The target was a PTS EIIA type-4 domain-containing protein from Gemmatimonadota, possibly just one domain of it: MSDGVEQETPVRAIVAGHGTFASGIISAVDQITGRGGQFVAFSNTGLGLDDIQGTLAAALDASHARVIFTDLPAGSCTMAVRRMIRDRPGVLLVTGINLSLLLDFAMQDDADPAHAVQAALDRGRASMVVHGA

The starting binder was a 122-residue nanobody: DVQLVESGGGSVQAGGSLRLSCAASGRTSSIWFMAWFRQAPGKEREFVVAIKWSDGSASYADSVKGRFTISVDNAKDTVYLQMNSLKPEDTAVYYCAAVSLYSRARVMQFYWGLGTQVTVSS

In silico complex, binder last:
């Protein structure tokens, strides 16, 4: 067991997306709350659909995380996760996330991923409003 | 950075066995898990298996379950893929990959080997 590289905070969820979406949104959560360490960032750059599916499945197994957040309601990350979770009961996918959604999830200490995800989703949806219309 | 060297590829008749090795060097303490991917001619690369560096727990693609076994030798920073009951459809270049996870950043970083050819004739 390597002392210097052990993860001190358990990984609760993976964030997956294009470019630097995942690392960027996690960095914002961490700046605001200090709680970004519960997430692992994944970028689809340079990876085909099956690469993404296999890698994210392996990451779930290696981390015990039960939630994956993706940047868009469709696209390679979301499609790969949808394929992968068909045979993985208890793994939840939340697509098209925004910062408010991820902030709310990060602040919850609830052990039940389904409850935490639903609360975060409700908060994320409520945060999107139009002013000046 | 992590460097990866695969070995053990070759030709075998259907039903035969091969053992692949992947030796990791460099910043191996940053490795979260190791994986094998494969790419057959004219096809997209596909996932085969991954193994968690720290505890040896493994996750297999359905197409290889029960035939392939991955293991890790932490003393040599090397993973092994035992491939039994080989089929012509297992013919591919097999790529070793390391997925590193740096402590504070928690961004997955891929490192790839150059690949080793496995040919299974009927």
């Amino acid at each position: 067991m390597s002392d210097g590289v052990e993860q001190e905070t358990p990984v609760r969820a993976i964030v997956a997306g294009h470019g630097t979406f995942a690392s960027g949104i996690i960095s914002a959560v961490d700046q605001i709350t200090g709680r970004g360490g519960q997430f692992v960032a994944f970028s689809n750059t340079g990876l085909g659909l099956d690469d993404i599916q296999g890698t994210l499945a392996a990451a779930l197994d290696a981390s015990h995380a039960r939630v994956i957040f993706t940047d868009l309601p469709a696209g390679s990350c979301t499609m790969a996760v949808r394929r992968m979770i068909r045979d993985r009961p208890g793994v939840l996918l939340v697509t098209g996330i925004n910062l408010s959604l991820l902030l709310d999830f990060a602040m919850q200490d609830d052990a039940d991923p389904a409850h935490a995800v639903q609360a975060a989703l409700d908060r994320g949806r409520a945060s999107m409003v139009v002013h000046g219309a | 950075d992590v460097q990866l060297v695969e070995s053990g590829g070759g030709s075998v008749q259907a039903g035969g066995s091969l053992r692949l090795s992947c030796a990791a060097s460099g910043r191996t303490s940053s490795i979260w898990f190791m994986a094998w991917f494969r790419q057959a001619p004219g096809k997209e690369r596909e996932f085969v298996v991954a193994i968690k560096w720290s505890d040896g727990s493994a996750s297999y693609a359905d197409s290889v379950k029960g035939r392939f076994t991955i293991s890790v030798d932490n003393a040599k920073d090397t993973v092994y893929l035992q491939m039994n009951s080989l089929k012509p459809e297992d013919t591919a270049v097999y790529y070793c990959a390391a997925v590193s996870l740096y402590s504070r950043a928690r961004v997955m970083q891929f490192y790839w080997g150059l690949g080793t050819q496995v040919t299974v004739s009927s």

The site combined a strand of the target, F39 to F42, with a neighboring helix running from about D50 to A62. The nanobody's CDR3 lay along the strand, where R106 and M108 made backbone hydrogen bonds to target A41. CDR1, CDR2 and part of the framework covered the helix, with a salt bridge between binder R45 and target D51. Residues are numbered sequentially along each chain, not by an antibody scheme.

All structures and binding changes here are a computational model's predictions, not laboratory observations. Each mutant was built on, and compared with, the best design so far, called the baseline.

## Mutant 1: F33W + F110L

The predicted verdict on F33W + F110L was greatly reduced binding. In the starting design, F33 in CDR1 rested on target T55, A58 and A59, while F110 in CDR3 sat against target F42, L47 and T55. The mutant could not be placed reliably on the target, so there were no new contacts to read. Tryptophan may have been too bulky against the helix, but with both mutations made together, neither could be singled out.

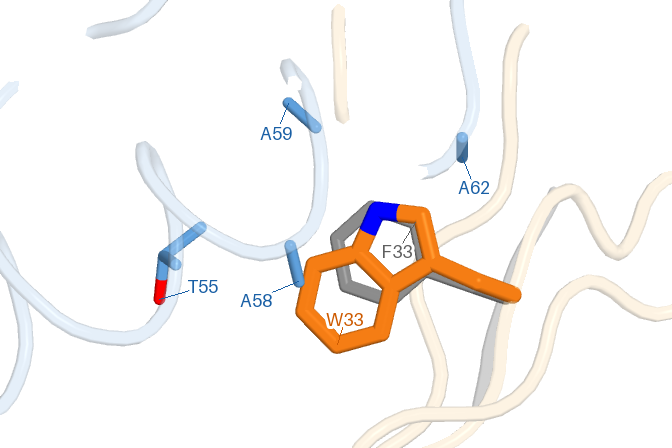
F33W near target T55, A58, A59 and A62, with the old side chain in gray, the new one in orange and target residues in blue. In every panel, a dashed line is a polar contact in that particular model; a bond that most other predictions lack is treated as absent in the text.

## Mutant 2: R106F

R106F brought a large loss in predicted affinity. Besides pairing its backbone with target A41, the arginine had hydrogen bonded to target Q7 and the backbone of T9 and G37, and had lain against F39 and V40. With phenylalanine, the model found no trustworthy arrangement of the complex. A rigid ring with no hydrogen bond donor probably made a poor partner for those backbone groups.

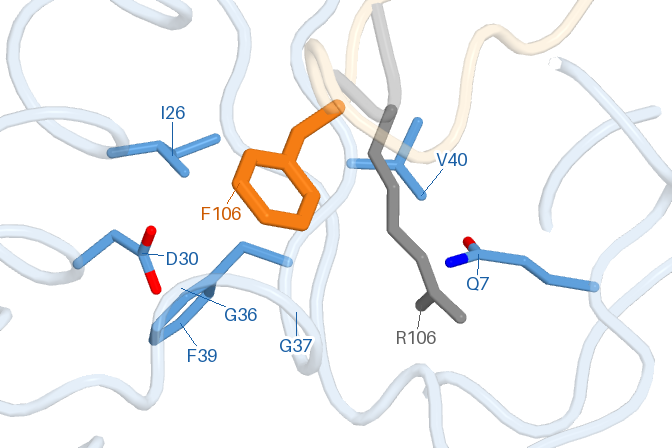
R106F among target residues including Q7, G37, F39 and V40.

## Mutant 3: S103H + R106I

The S103H + R106I mutant was predicted to be a far weaker binder than the baseline. Binder S103 had only grazed target Q7, whereas R106 had been closely engaged. Again the binding mode became uncertain. Isoleucine, like phenylalanine, cannot offer side-chain hydrogen bonds to target T9 and G37, which could explain the loss, though the histidine might also have contributed.

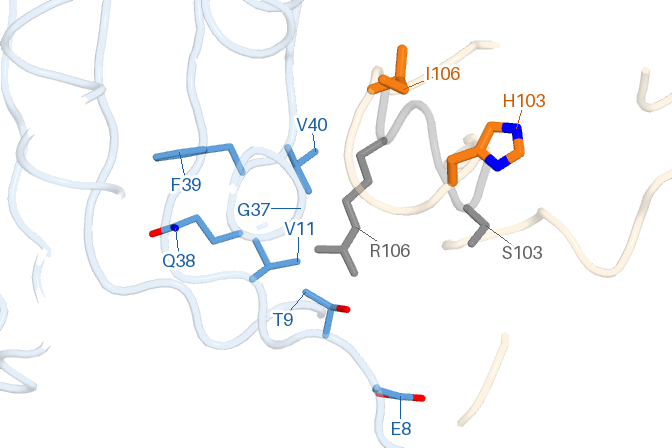
S103H + R106I, with target residues including T9, G37, F39 and V40.

## Mutant 4: R106K + F110I

Next came R106K + F110I, and the result was a much tighter binder than the baseline in the model. K106 gave up the arginine's contacts with target Q7 and F39, but kept the hydrogen bonds to the backbone of T9 and G37, the packing on V40 and the pairing with A41. I110 touched target L47 but, unlike phenylalanine, not F42 or T55.

Lysine preserved a long, flexible chain with a positive, hydrogen-bonding tip, which seemed to suit this spot. Still, a thinner set of contacts did not explain the gain, and neither mutation could claim it alone. Both were carried forward.

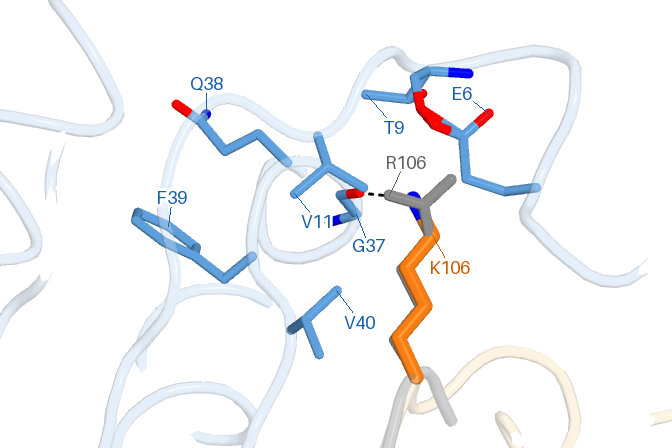
R106K beside target T9, G37, F39 and V40.

## Mutant 5: S54G

Computed binding by S54G resembled that of the baseline. This CDR2 position had no lasting contact with the target as either serine or glycine, so removing the side chain presumably cost little. The serine stayed.

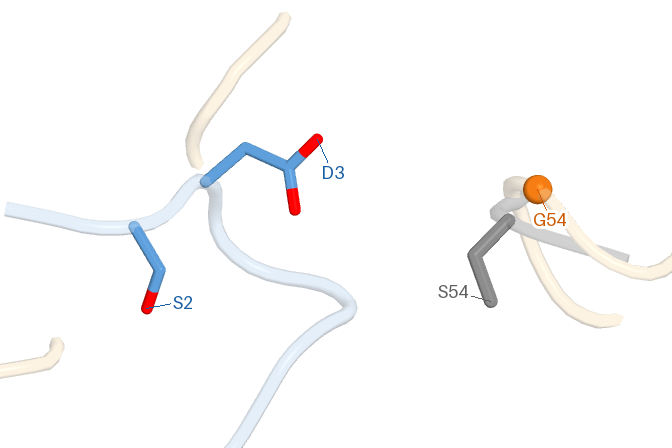
S54G near target S2 and D3.

## Mutant 6: A105V

The affinity of A105V, as modelled, was higher than the baseline's. Alanine at this CDR3 position had made no consistent contact, but valine reached S23, I26 and S27 on another helix of the target. Its extra methyl groups likely filled unused space, with I26 providing a hydrophobic partner. Next door, binder K106 stopped packing against target G37, evidently an affordable price. A105V joined the baseline.

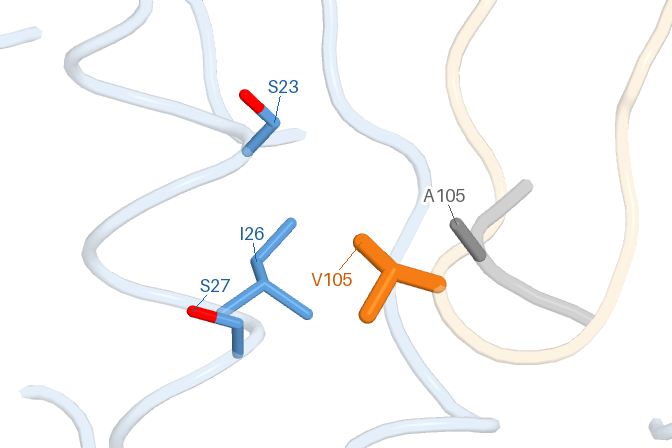
A105V facing target S23, I26 and S27.

## Mutant 7: S59K

For S59K, the computed verdict was reduced binding. The CDR2 serine had hydrogen bonded to target D61. A lysine beside an aspartate might look like a ready-made salt bridge, but K59 merely leaned against D61. The longer chain apparently could not bring its charge into position, so a well-placed hydrogen bond was lost with no polar interaction to replace it. The baseline kept S59.

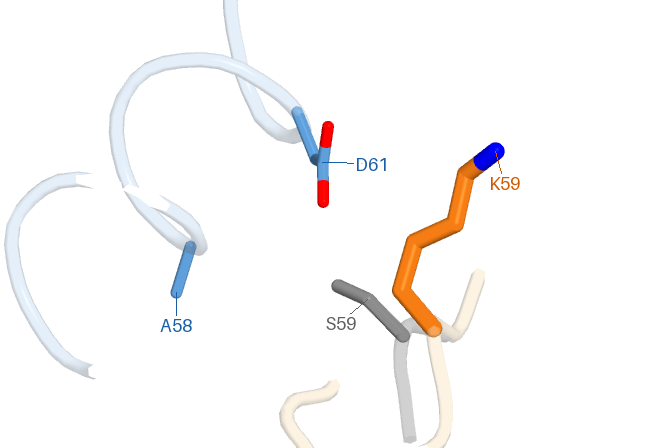
S59K beside target A58 and D61.

## Mutant 8: K106R

K106R left predicted affinity at about parity. The restored arginine made the same hydrogen bonds as lysine to the backbone of target T9, G37 and A41, still lay on V40, and added packing against T9. Either long, basic side chain seemed to serve here, which suggested that lysine alone did not account for mutant 4. K106 was retained.

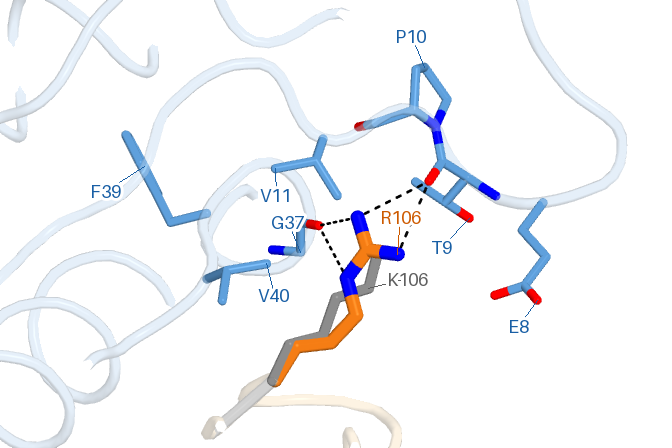
K106R with target residues including T9, G37, F39 and V40.

## Mutant 9: S29R

The S29R mutant was much the same as the baseline in expected binding. Neither serine nor arginine at this CDR1 position held on to the target. The added length and charge found no partner, and the mutation was dropped.

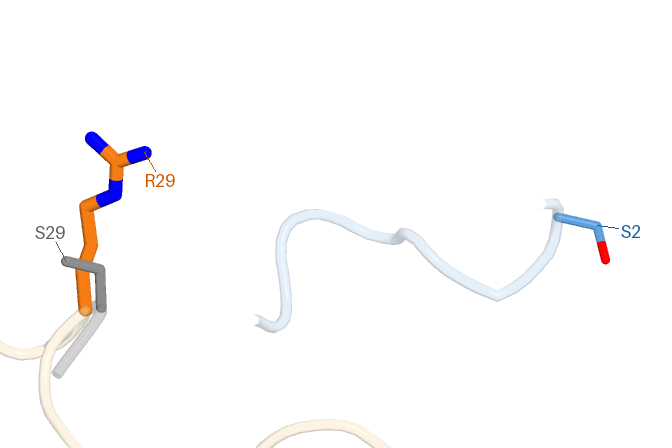
S29R near target S2.

## Mutant 10: I110L

When I110L was evaluated, the model gave about as tight a binder as the baseline. Leucine kept the contact with target L47 and added one with T55, to no clear benefit, so I110 stayed. That leucine was tolerated here pointed toward F33W as the trouble in mutant 1, although the surrounding sequence had since changed.

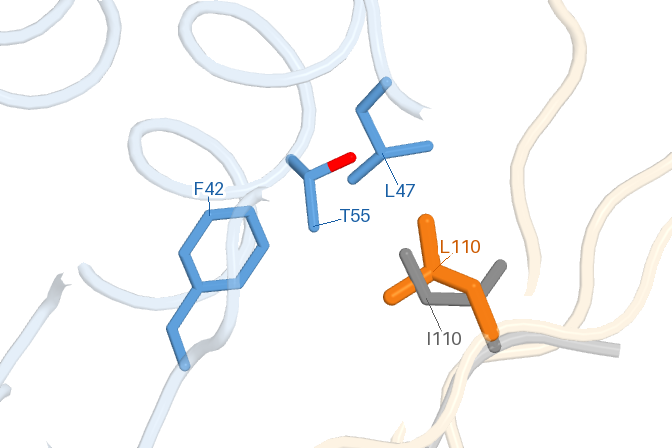
I110L against target F42, L47 and T55.

## Mutant 11: S103G

Predicted binding by S103G surpassed that of the baseline. Neither the serine nor the glycine made a stable contact with the target, so the contacts offered no explanation. Glycine allows backbone angles that other residues disfavor, and it may have helped CDR3 settle into its bound shape, but that was conjecture. S103G was carried forward alongside A105V, R106K and F110I.

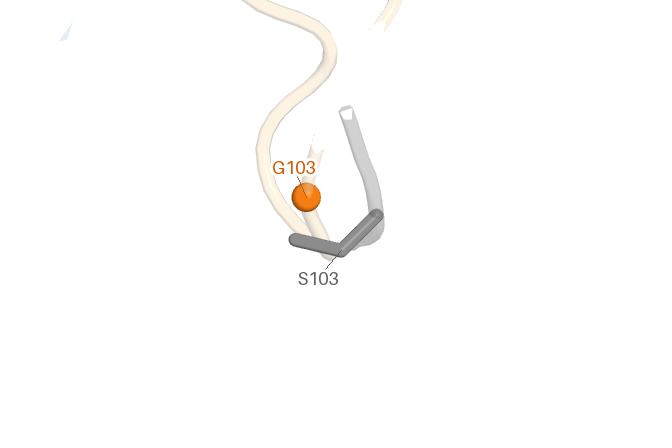
S103G, with no target residue close enough to be drawn.

## Mutant 12: K52G

Judging by the model, the affinity of K52G was about the same as the baseline's. The CDR2 lysine had rested on target A62 and hydrogen bonded to its backbone. Glycine lost both interactions, and binder W32 also slipped off target S63. These contacts at the end of the helix apparently contributed little on balance. With nothing gained, K52 remained.

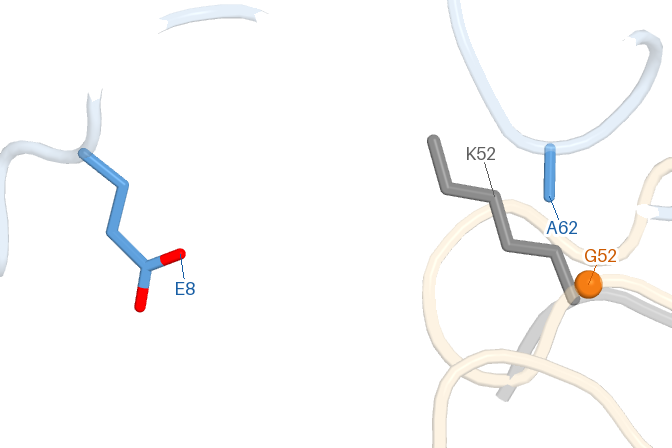
K52G near target E8 and A62.

## Mutant 13: S29G

The model's verdict on S29G was essentially unchanged binding. The serine had no regular partner, and glycine only brushed target S2. Together with S29R, this suggested that binder position 29 was indifferent to side-chain size. The baseline stood.

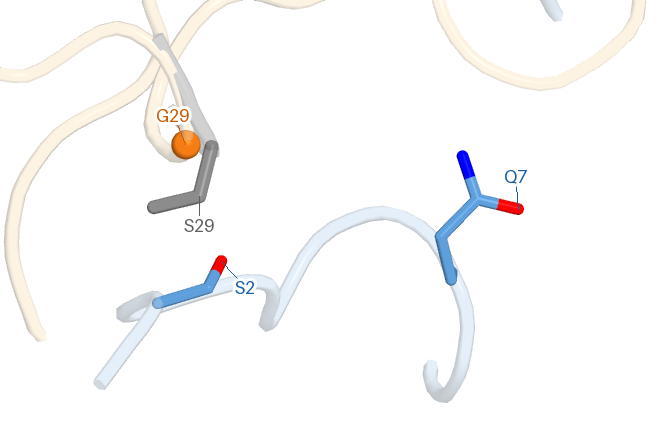
S29G near target S2 and Q7.

## Mutant 14: L101Y

L101Y produced no clear shift in predicted affinity. The CDR3 leucine had sat on target V40, whereas tyrosine left it and only skimmed V11. Elsewhere in the loop, V107 gained packing on target A41 and V105 lost its contact with target S23. The loop seemed to absorb the larger ring by trading contacts, and the leucine was kept.

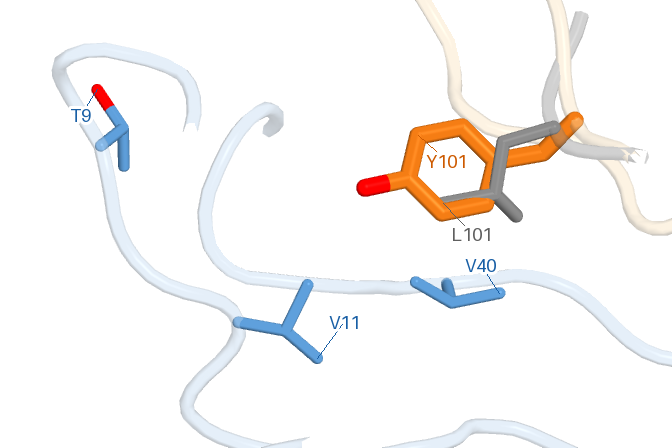
L101Y near target T9, V11 and V40.

## Mutant 15: S54T

The S54T mutant was predicted to bind no differently from the baseline. The serine, which in this baseline just grazed target Q7, gave way to a threonine with no persistent contact. As with glycine earlier, this position seemed too peripheral to matter, and it was left alone.

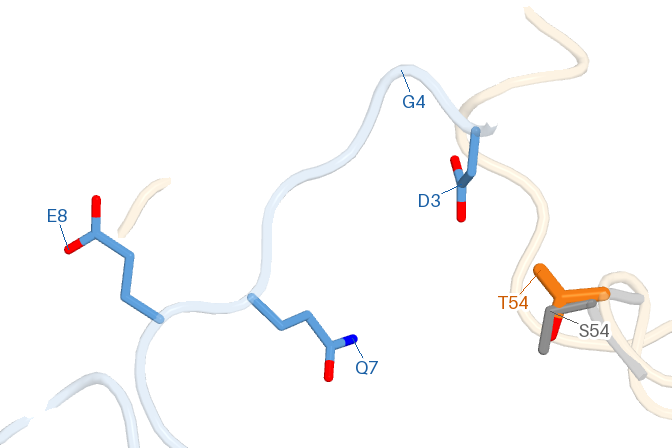
S54T near target D3, G4, Q7 and E8.

## Mutant 16: I110F

With I110F under evaluation, the computed binder was about as tight as the baseline. Phenylalanine regained target F42 and T55 in addition to L47. In the binder's framework, R45 picked up a hydrogen bond to the backbone of target G46, and F47 made a backbone hydrogen bond to target D50.

More contacts did not mean better predicted binding, and I110 stayed. Each half of mutant 4 had now been reversed on a later baseline without clear effect, leaving the source of that gain unresolved.

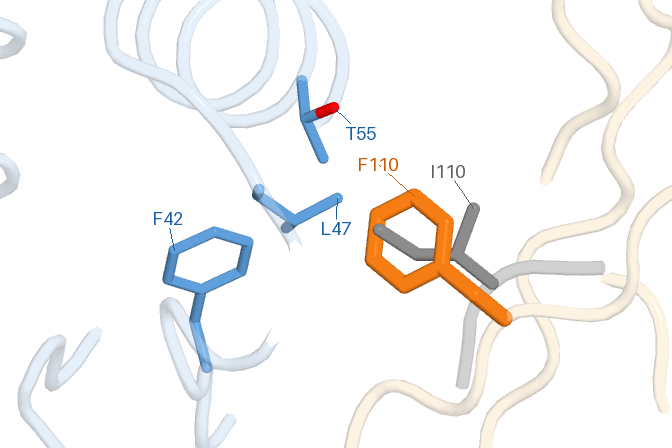
I110F against target F42, L47 and T55.

## Mutant 17: R104K

Modelled binding by R104K roughly matched that of the baseline. By this stage, R104 in CDR3 formed a salt bridge with target D30, and lysine preserved it. Either positive side chain appeared adequate, and the arginine was retained.

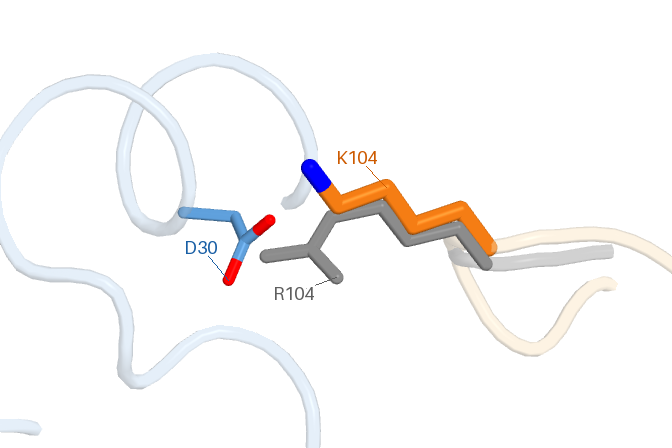
R104K beside target D30.

## What the target wants

The best design was mutant 11, carrying S103G + A105V + R106K + F110I. It had a confidently modelled interface and was predicted to bind far better than the starting nanobody.

Its sequence was: DVQLVESGGGSVQAGGSLRLSCAASGRTSSIWFMAWFRQAPGKEREFVVAIKWSDGSASYADSVKGRFTISVDNAKDTVYLQMNSLKPEDTAVYYCAAVSLYGRVKVMQIYWGLGTQVTVSS

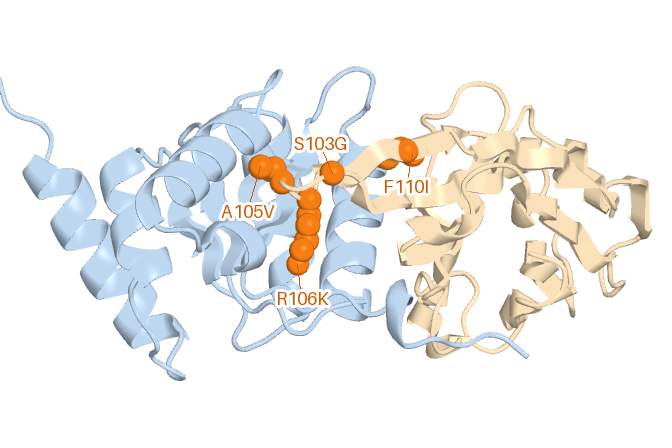
The whole final complex, with the target in pale blue, the binder in pale orange and side chains that differ from the start as orange spheres.

The predictions favored a CDR3 paired with the target strand at A41 through binder positions 106 and 108. At 106 they favored lysine or arginine, able to hydrogen bond to the target backbone around G37. Valine was preferred to alanine at 105, against target S23, I26 and S27, and glycine to serine at 103, for reasons the contacts did not reveal. Either basic residue served at 104, opposite target D30, and isoleucine, leucine or phenylalanine served at 110, over target L47.

Along the target helix, binder W32 and F33 supplied aromatic packing and R45 paired with target D51, while M108 bridged the strand and helix. These contacts persisted, though none was tested alone. Serine suited binder position 59, where it hydrogen bonded to target D61. The mutations tried at binder positions 29, 52, 54 and 101 made little difference.

The predictions argued against lysine at 59 and a hydrophobic residue at 106, and, less certainly because they were only tried alongside other mutations, against tryptophan at 33 and histidine at 103.